Side-chain edits in a minibinder against bacterial methionine aminopeptidase

The site on bacterial methionine aminopeptidase poses a mixed chemical problem: a binder must fit a pocket lined with histidines and nonpolar groups, satisfy exposed backbone, and cross loops bearing both glutamates and arginines. All structures and effects here are computational predictions, untested by experiment.

Target sequence: MIIIKNDKEIDYMRRAGNIVEEALLKIEEVIKPGITTADLDKVAEDFIISCSAIPSFKGYYGFPASICTSINEEVVHGIPSRDRVLHEGDIISIDCGAIFNGYQGDAARTFPVGKVSDKAKDLINITRNSFFKGVEKAVVGNRLSDISSAIQTYVESFGYSIVRDYVGHGIGKDMHEEPEVPNFGRPNRGPKLLHGMVLAIEPMVNVGEYYVSVKSNNWTVVTEDGSLSSHYENTVAILDDGPEILTFSQQR

Starting binder, 92 residues: MKKKGFSWDDADDMADELYEEIKKKNAKTVEEKKKIFKKVLKKFAKKNKLVPPENIENKSELLSETELEYLKEQLKEKYGIKEDMLDDILFN

The two are predicted to dock like this:
């Protein structure tokens, strides 16, 4: 069952979204060669707690940290560690969630570490742009796969691939609610988009093939061919007057 | 992010295949149609590397409530199957 949020619930989700966006901005400010992914986790955790919010991921199905930190070929669910040092030329995908008054915000960004290759810059930009192509379709009356199809068509036009094994989702009081939101598929399929639906829309884009596998730590998802991957995500409310991105200000 | 179950393409294709198999086998009773649904579900679960194929029962645990409602909508709209029949096949 897809849970519809009322105006008050969406307002709490706006507040959770603002906290997540700000946490990601603070992480961006400190990313440089030499910093560890544990350092980034502490920045985000301390900020979320300072906002009287709860880090969504800590303890969620046993996840040991407040953010996911996925470097280069790591797609999602990288584990922050004192042993994971960022180097110039890396790209890092940061996924962050926060609970405010029992409601979730969830977002992800991919950041360069120092100077990166032109391919890495292009991947980051195309991944981000694909999200916005998807959200253009996040209009009451469209079908869910209109979002999915727009993302896929845009990404594949550049020769990149969409990860198939992981998807976006509904979000509200729970981090993961119905429906699944794939980043691929034919248009005009799936549930109709209704006012008060809130979705995590989250392209995961590989330079190479779409195949992925889970590392021996049982969390970290990597590209099978070792190619770079980028993750970009926002929490989006579907409203009668158009989509509202709860985790993104117009300045970013 | 969430590990994928069935795609919406899969849900759409399941509706088509369920109808075609019901017609092909001339299934008349609810129980005959449920048996066909179990076989179709097993095929698509195998395609998506979900639960070992030979152990799949006709269980709603493999399809979310939203996916089942989508299947019902497609079968009703595309093929004109009555809603009470669809409730019995898909939700019982």
């Amino acid at each position: 069952m897809i849970i519809i949020k009322n105006d008050k619930e969406i307002d709490y989700m706006r507040r959770a979204g603002n906290i997540v966006e700000e946490a990601l901005l603070k992480i961006e400010e400190v990313i440089k060669p030499g910093i560890t992914t544990a350092d980034l986790d502490k920045v985000a955790e301390d900020f979320i707690i300072s906002c009287s919010a709860i880090p969504s991921f800590k303890g969620y199905y046993g996840f040991p940290a407040s953010i996911c930190t996925s470097i280069n070929e790591e797609v999602v669910h990288g584990i922050p560690s004192r042993d994971r040092v960022l180097h110039e030329g890396d790209i890092i995908s940061i996924d962050c969630g926060a609970i405010f008054n029992g409601y979730q915000g969830d977002a992800a960004r991919t950041f360069p570490v120092g100077k990166v290759s032109d391919k890495a810059k292009d991947l980051i930009n195309i991944t981000r742009n694909s999200f916005f192509k998807g959200v253009e379709k996040a209009v009451v009356g469209n079908r869910l796969s209109d979002i999915s199809s727009a993302i896929q068509t845009y990404v594949e036009s550049f020769g990149y691939s969409i990860v198939r094994d992981y998807v976006g989702h509904g979000i509200g009081k729970d981090m993961h609610e119905e429906p699944e939101v794939p980043n691929f598929g034919r248009p005009n399929r799936g549930p109709k988009l209704l006012h008060g639906m809130v979705l995590a829309i989250e392209p995961m884009v590989n330079v190479g093939e779409y195949y992925v596998s889970v590392k021996s730590n049982n969390w970290t998802v990597v590209t099978e061919d070792g190619s770079l991957s980028s993750h970009y995500e926002n929490t989006v409310a579907i409203l009668d007057d158009g989509p509202e991105i709860l985790t993104f200000s117009q300045q970013r | 992010m969430k590990k994928k179950g069935f795609s919406w393409d899969d849900a759409d294709d399941m509706a088509d295949e369920l109808y075609e198999e019901i017609k092909k086998k001339n299934a008349k009773t609810v129980e005959e149609k449920k048996k066909i649904f179990k076989k179709v579900l097993k095929k698509f679960a195998k395609k998506n590397k979900l639960v070992p194929p030979e152990n799949i029962e006709n269980k709603s645990e493999l399809l979310s409530e939203t996916e089942l409602e989508y299947l019902k909508e497609q079968l009703k709209e595309k093929y004109g199957i009555k809603e009470d029949m669809l409730d019995d096949i898909l939700f019982n």

The binder's N-terminal loop runs from the pocket along target residues 164 to 167, while its first and third helices meet the loops spanning target residues 178 to 191. Each trial edits the template, the best design so far. Edited residues belong to the binder, and their contact partners belong to the target.

Trial 1, Lys3Leu + Asp13Glu + Tyr70Thr, is expected to reduce affinity sharply. In the template, Lys3 rests against Tyr166, Asp13 forms a salt bridge with Arg186, and Tyr70 lies over Arg189 and Gly190, hydrogen bonding to the latter's backbone. The variant cannot be placed reliably, so its contacts are unknown.

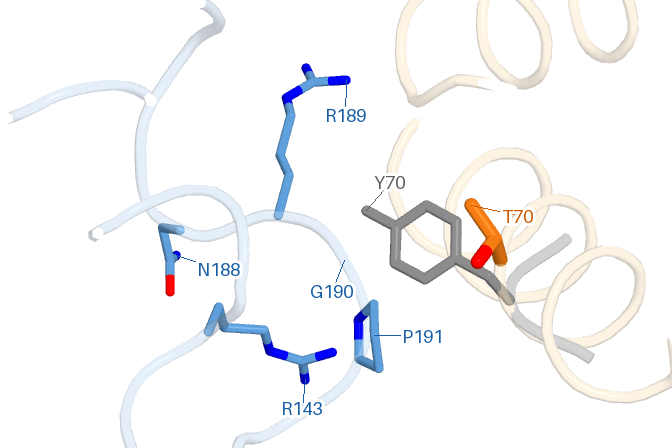
Tyr70Thr near target Arg189, Gly190 and Pro191, with the old side chain gray, the new one orange and target residues blue. Dashes in these pictures mark polar contacts in a single prediction; the text goes by what most predictions agree on, which may be fewer bonds.

Trial 2, Tyr70Thr + Glu73Met, also brings a large predicted loss of affinity and an uncertain binding position. Both edits lie in the third helix. Threonine lacks tyrosine's reach and flat ring, and neutral methionine cannot reproduce the salt bridge from Glu73 to Arg143; either could matter.

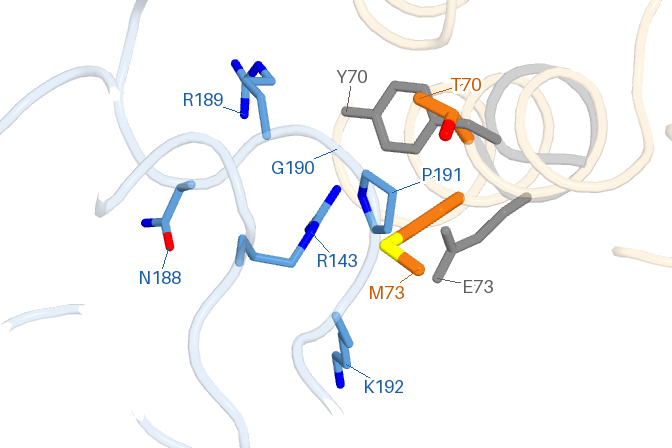
Tyr70Thr + Glu73Met near target Arg143, Arg189 and Gly190.

Trial 3, Asp12Glu + Asp13Asn + Tyr70His, is expected to reduce affinity greatly. The template's aspartates pair with Arg189 and Arg186, respectively. No dependable complex emerges, so keeping a charge at position 12 and a ring at position 70 is insufficient in this combination.

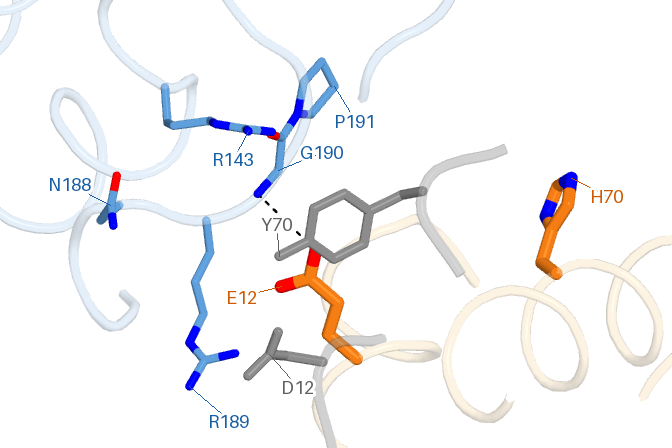
Asp12Glu and Tyr70His near target Arg189, Gly190 and Pro191.

In trial 4, Met1Leu + Asp13Asn + Glu73Ser, expected affinity falls steeply. Leu1 keeps methionine's pocket contacts with Val76, His77, Tyr166, Glu202 and Met204 but loses the backbone hydrogen bond to Glu202. Asn13 only grazes Arg186, and Ser73 leaves Arg143. The lost charge pairing plausibly contributes.

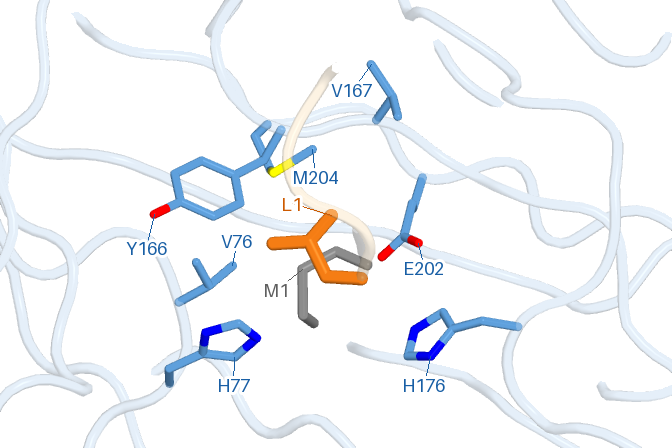
Met1Leu among target Val76, His77, Tyr166, Glu202 and Met204.

Trial 5, Gly5Arg + Trp8Tyr, is expected to reduce affinity substantially. Tyr8 preserves tryptophan's hydrogen bond to the Glu180 backbone and its packing against Pro182 and residues 189 to 191, and adds Leu144. Arg5 trades glycine's backbone hydrogen bond to Glu180 for a salt bridge, while binder Lys2 loses its own bridge there. Arginine may displace that lysine, or the smaller ring may fit less well.

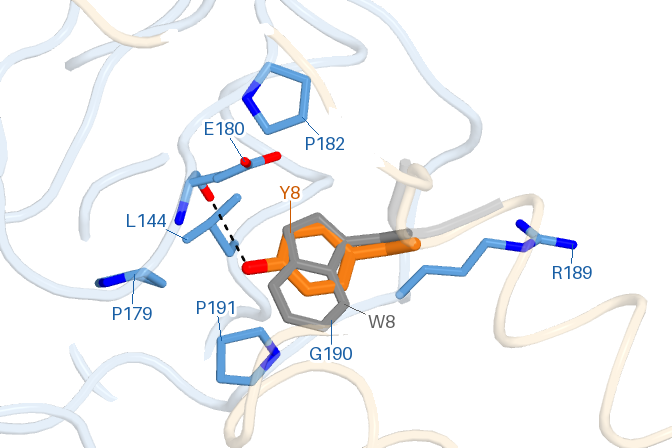
Trp8Tyr among target Leu144, Glu180, Pro182 and Pro191.

Trial 6, Lys4Arg + Asp12Ser + Thr66Ser, is expected to enhance affinity and becomes the template. Arg4 keeps lysine's backbone pairing with Asp165 and adds a hydrogen bond to the Arg164 backbone, an interaction suited to its guanidinium group. Ser12 touches Arg189 without the former salt bridge. Ser66 gives up Pro191 but stays hydrogen bonded to Glu178. The added bond may explain the gain, though no edit is isolated.

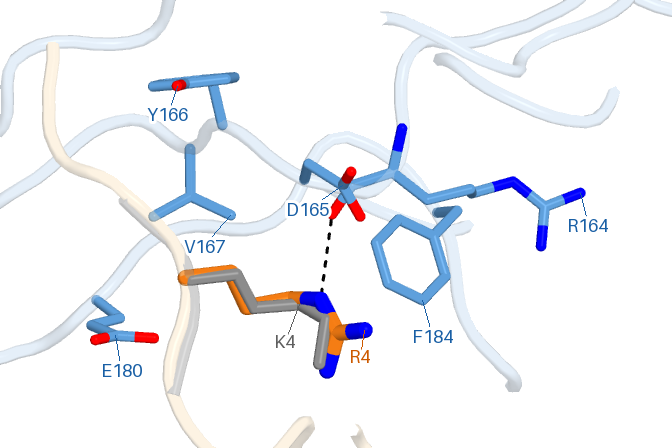
Lys4Arg beside target Arg164, Asp165, Val167 and Phe184.

For trial 7, Glu65Ala + Tyr70Leu, the prediction is much lower affinity, with no trustworthy placement. Template Glu65 contacts the target's Met1, near the like-charged Glu178. Alanine removes that repulsion but shortens the side chain, and leucine lacks the hydroxyl and ring that Tyr70 presents to Gly190.

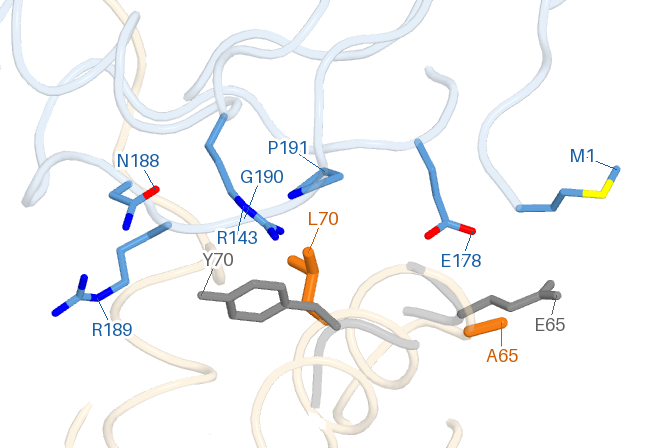
Tyr70Leu + Glu65Ala, laid onto the earlier design's pose, near target Met1, Glu178, Arg189 and Gly190.

Trial 8, Ser7Gln + Ser12Gln + Glu65Gln, is expected to reduce affinity. Gln7 and Gln12 still meet Phe184 and Arg189. Gln65 removes the charge near Glu178 and hydrogen bonds to it through its backbone, but loses the bond to the target's Met1. Binder Arg4 also leaves Phe184. Relieving repulsion apparently does not offset the other changes.

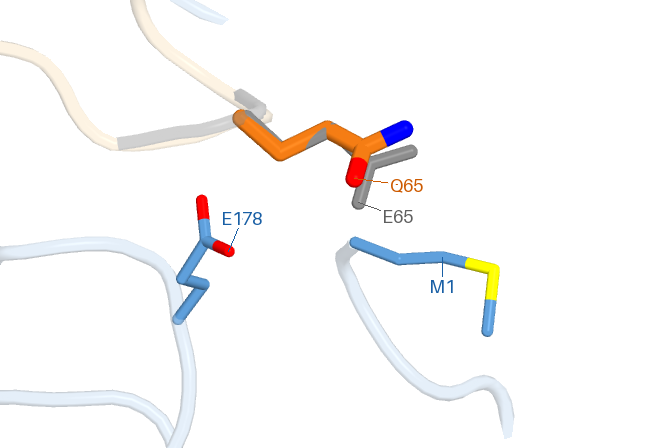
Glu65Gln beside target Met1 and Glu178.

Trial 9, Met1Phe + Glu67Leu, leaves expected affinity about the same and is not kept. Phe1 shifts to an aromatic cluster that includes Phe57, Tyr60, Tyr61, Phe63 and Trp219, and Leu67 removes a negative charge near Glu180. These apparent gains may be cancelled by lost backbone bonds at position 1 and by binder Lys2 releasing Val167 and Glu180.

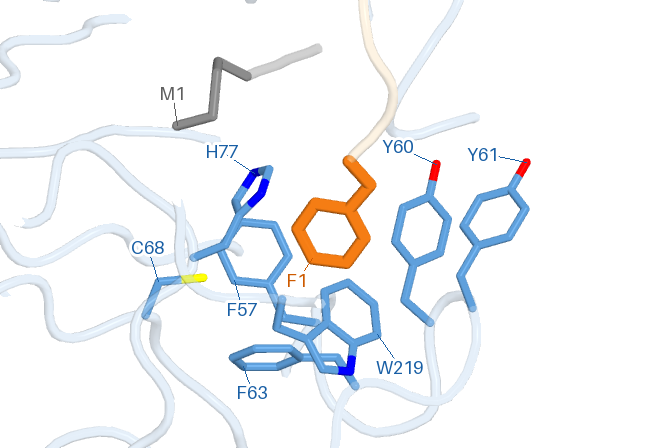
Met1Phe, with the old binder laid onto the new pose, among target Phe57, Tyr60, Tyr61, Phe63 and Trp219.

A large drop in affinity is expected from trial 10, Met1Tyr + Arg4Tyr + Trp8His. The edits alter the pocket residue, the group bonded to Arg164 and the ring against Pro182 together. The resulting complex is too uncertain to show which is responsible.

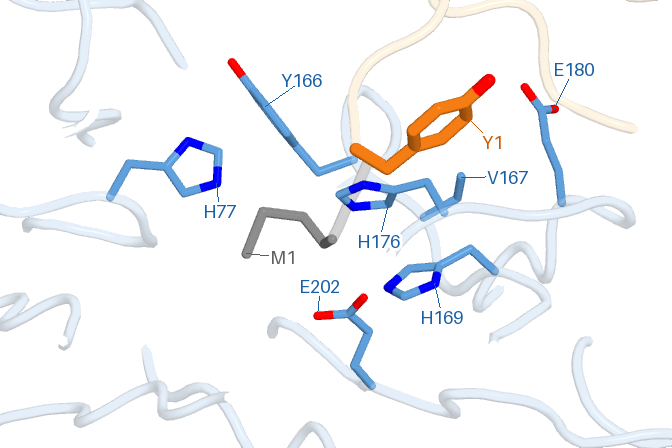
Met1Tyr near target His77, His169, His176 and Glu202.

Trial 11, Met1Ser + Ser7Thr, is expected to enhance affinity, and both edits enter the template. Ser1 gives up packing against Val76 and Tyr166 but hydrogen bonds to His77, keeping the backbone bonds to His176 and Glu202. Thr7 meets Phe184 as serine does. A small hydroxyl probably suits the pocket's polar groups, although threonine's added methyl may contribute.

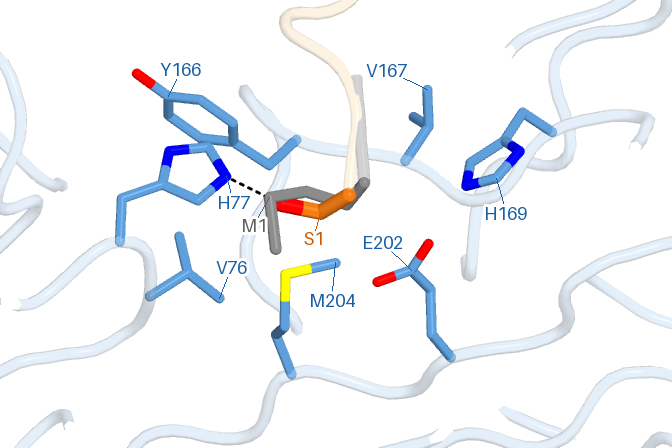
Met1Ser among target His77, His169, Glu202 and Met204.

Trial 12, Leu41Val + Ile89Val, has little effect on expected affinity and is set aside. These positions, in the second and fourth helices, make no lasting target contact before or after shortening.

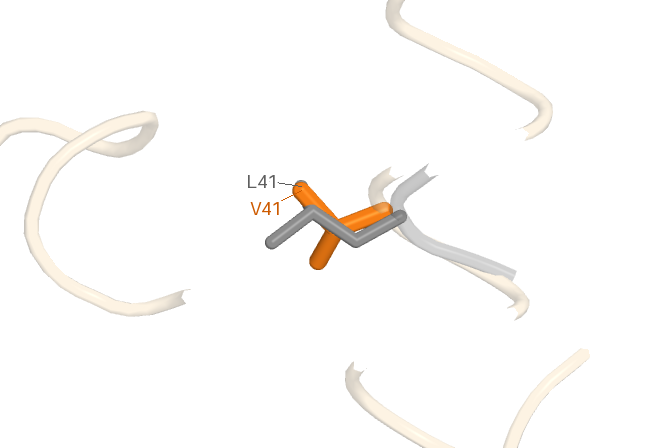
Leu41Val, with no target residue close enough to draw.

Trial 13, Lys3Asp + Arg4Asn, is expected to reduce affinity severely. The N-terminal loop slips by one residue: Asp3 takes over the backbone pairing with Asp165, placing its charge near Glu180, which Asn4 only brushes. Binder Ser1 pairs with Val167 and loses its hydrogen bonds to His77, His176 and Glu202. This shift and the repulsion are likely costs.

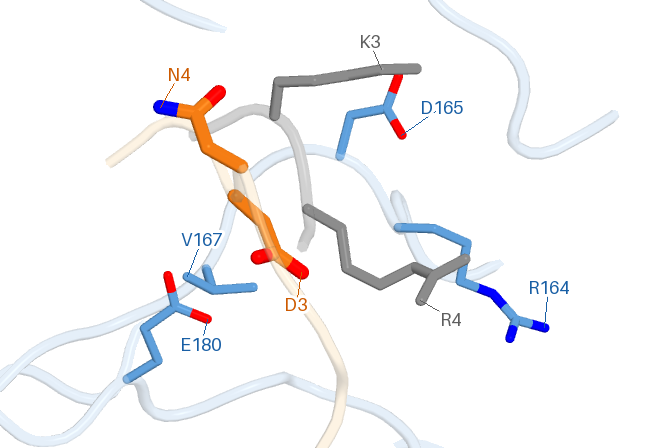
Arg4Asn + Lys3Asp, with the old binder laid onto the new pose, near target Arg164, Asp165, Val167 and Glu180.

With trial 14, Ser1Gln + Lys3Tyr + Trp8Tyr, predicted affinity drops far below the template's. The loop slips similarly, with Gln1 pairing with Val167 and Tyr3 with Asp165. Tyr3 packs broadly, reaching Pro182, which Tyr8 no longer touches. The new packing apparently cannot replace the pocket hydrogen bonds, the Lys2 salt bridge and the Arg4 bond to Arg164.

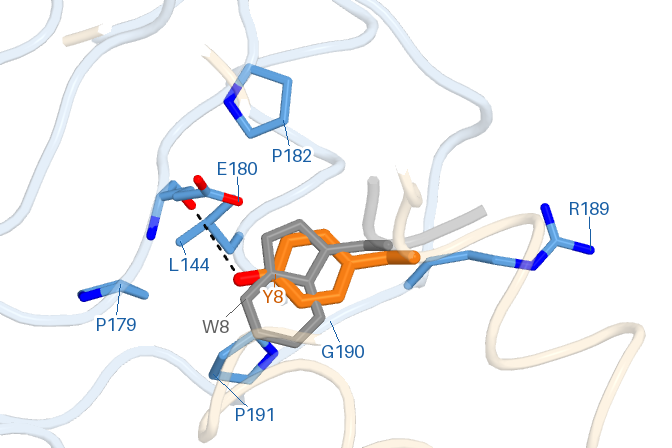
Trp8Tyr near target Leu144, Glu180, Pro182 and Pro191.

Expected affinity is essentially unchanged in trial 15, Glu57Lys + Ile81Met. Neither loop position engages the target in either design, which probably explains why even a charge reversal is tolerated. The template stays.

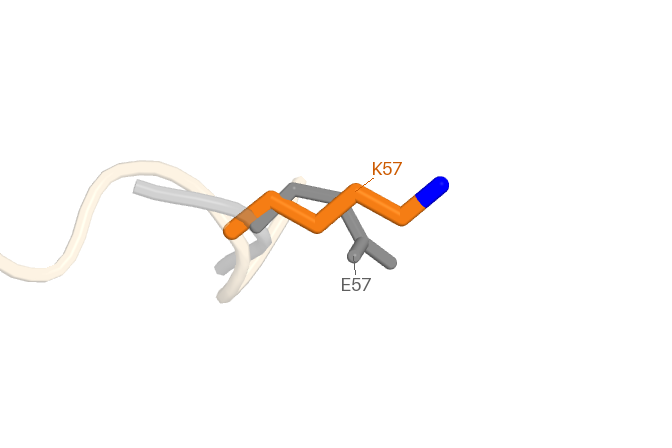
Glu57Lys, with no target residue within drawing range.

Trial 16, Lys3Pro + Asn26Gly, is expected to be neutral for affinity and is not adopted. Pro3 rests on Tyr166 as lysine does, suggesting that this contact needs no positive charge. Binder Lys2 gains packing against His176 and Glu180, and position 26 remains off the interface.

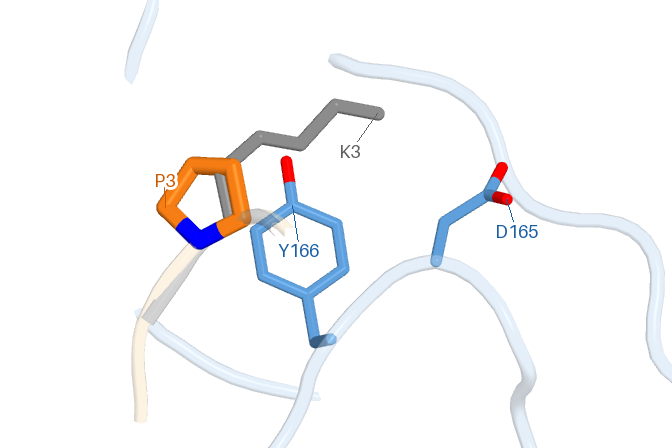
Lys3Pro beside target Asp165 and Tyr166.

Trial 17, Lys3Leu + Asp9Glu + Ser12Leu, is expected to reduce affinity greatly. Leu3 and Leu12 retain contact with Tyr166 and Arg189. Glu9 keeps aspartate's hydrogen bond to the Arg186 backbone but loses the salt bridges to Arg186 and Arg189. Its extra methylene may misplace the carboxylate, though the leucines could share the cost.

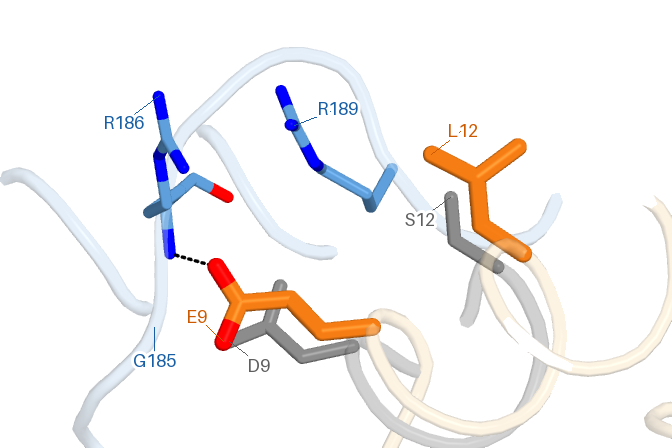
Asp9Glu and Ser12Leu beside target Gly185, Arg186 and Arg189.

The best design comes from trial 11 and carries Met1Ser + Lys4Arg + Ser7Thr + Asp12Ser + Thr66Ser. Its interface is predicted with confidence, and its expected affinity exceeds that of the starting binder.

Final sequence: SKKRGFTWDDASDMADELYEEIKKKNAKTVEEKKKIFKKVLKKFAKKNKLVPPENIENKSELLSESELEYLKEQLKEKYGIKEDMLDDILFN

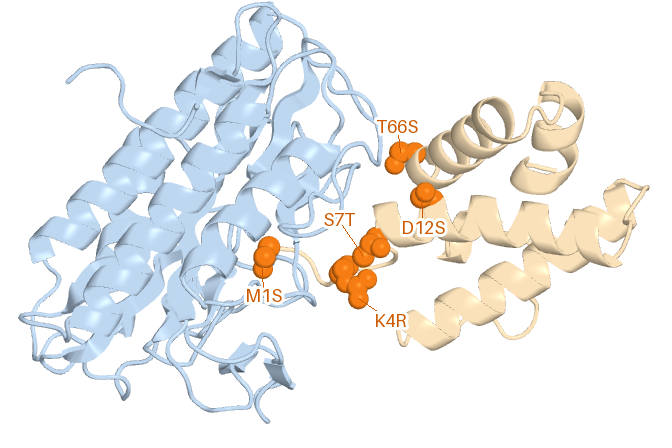
The final complex, with the target pale blue, the binder pale orange and side chains that differ from the start as orange spheres.

For this target, the predictions favor an N-terminal loop held in register: small, polar Ser1 bonding in the pocket, Lys2 pairing with target Val167 and Glu180, Arg4 bonding to target Arg164 and Asp165, and Gly5 offering its backbone to target Glu180. Beyond it, they favor the large ring of Trp8 against the target's prolines, Asp9 and Asp13 facing its arginines, Tyr70 over its Gly190, and Glu73 opposite its Arg143. Small hydroxyl side chains suit binder positions 7, 12 and 66.

Because the edits come in groups, these preferences are inferences. The changes to avoid are those that shift the loop, shrink Trp8, lengthen or neutralize Asp9 or Asp13, or replace Tyr70, whose substitution always accompanies an unreliable complex. The edits tried away from the interface offer no predicted gain.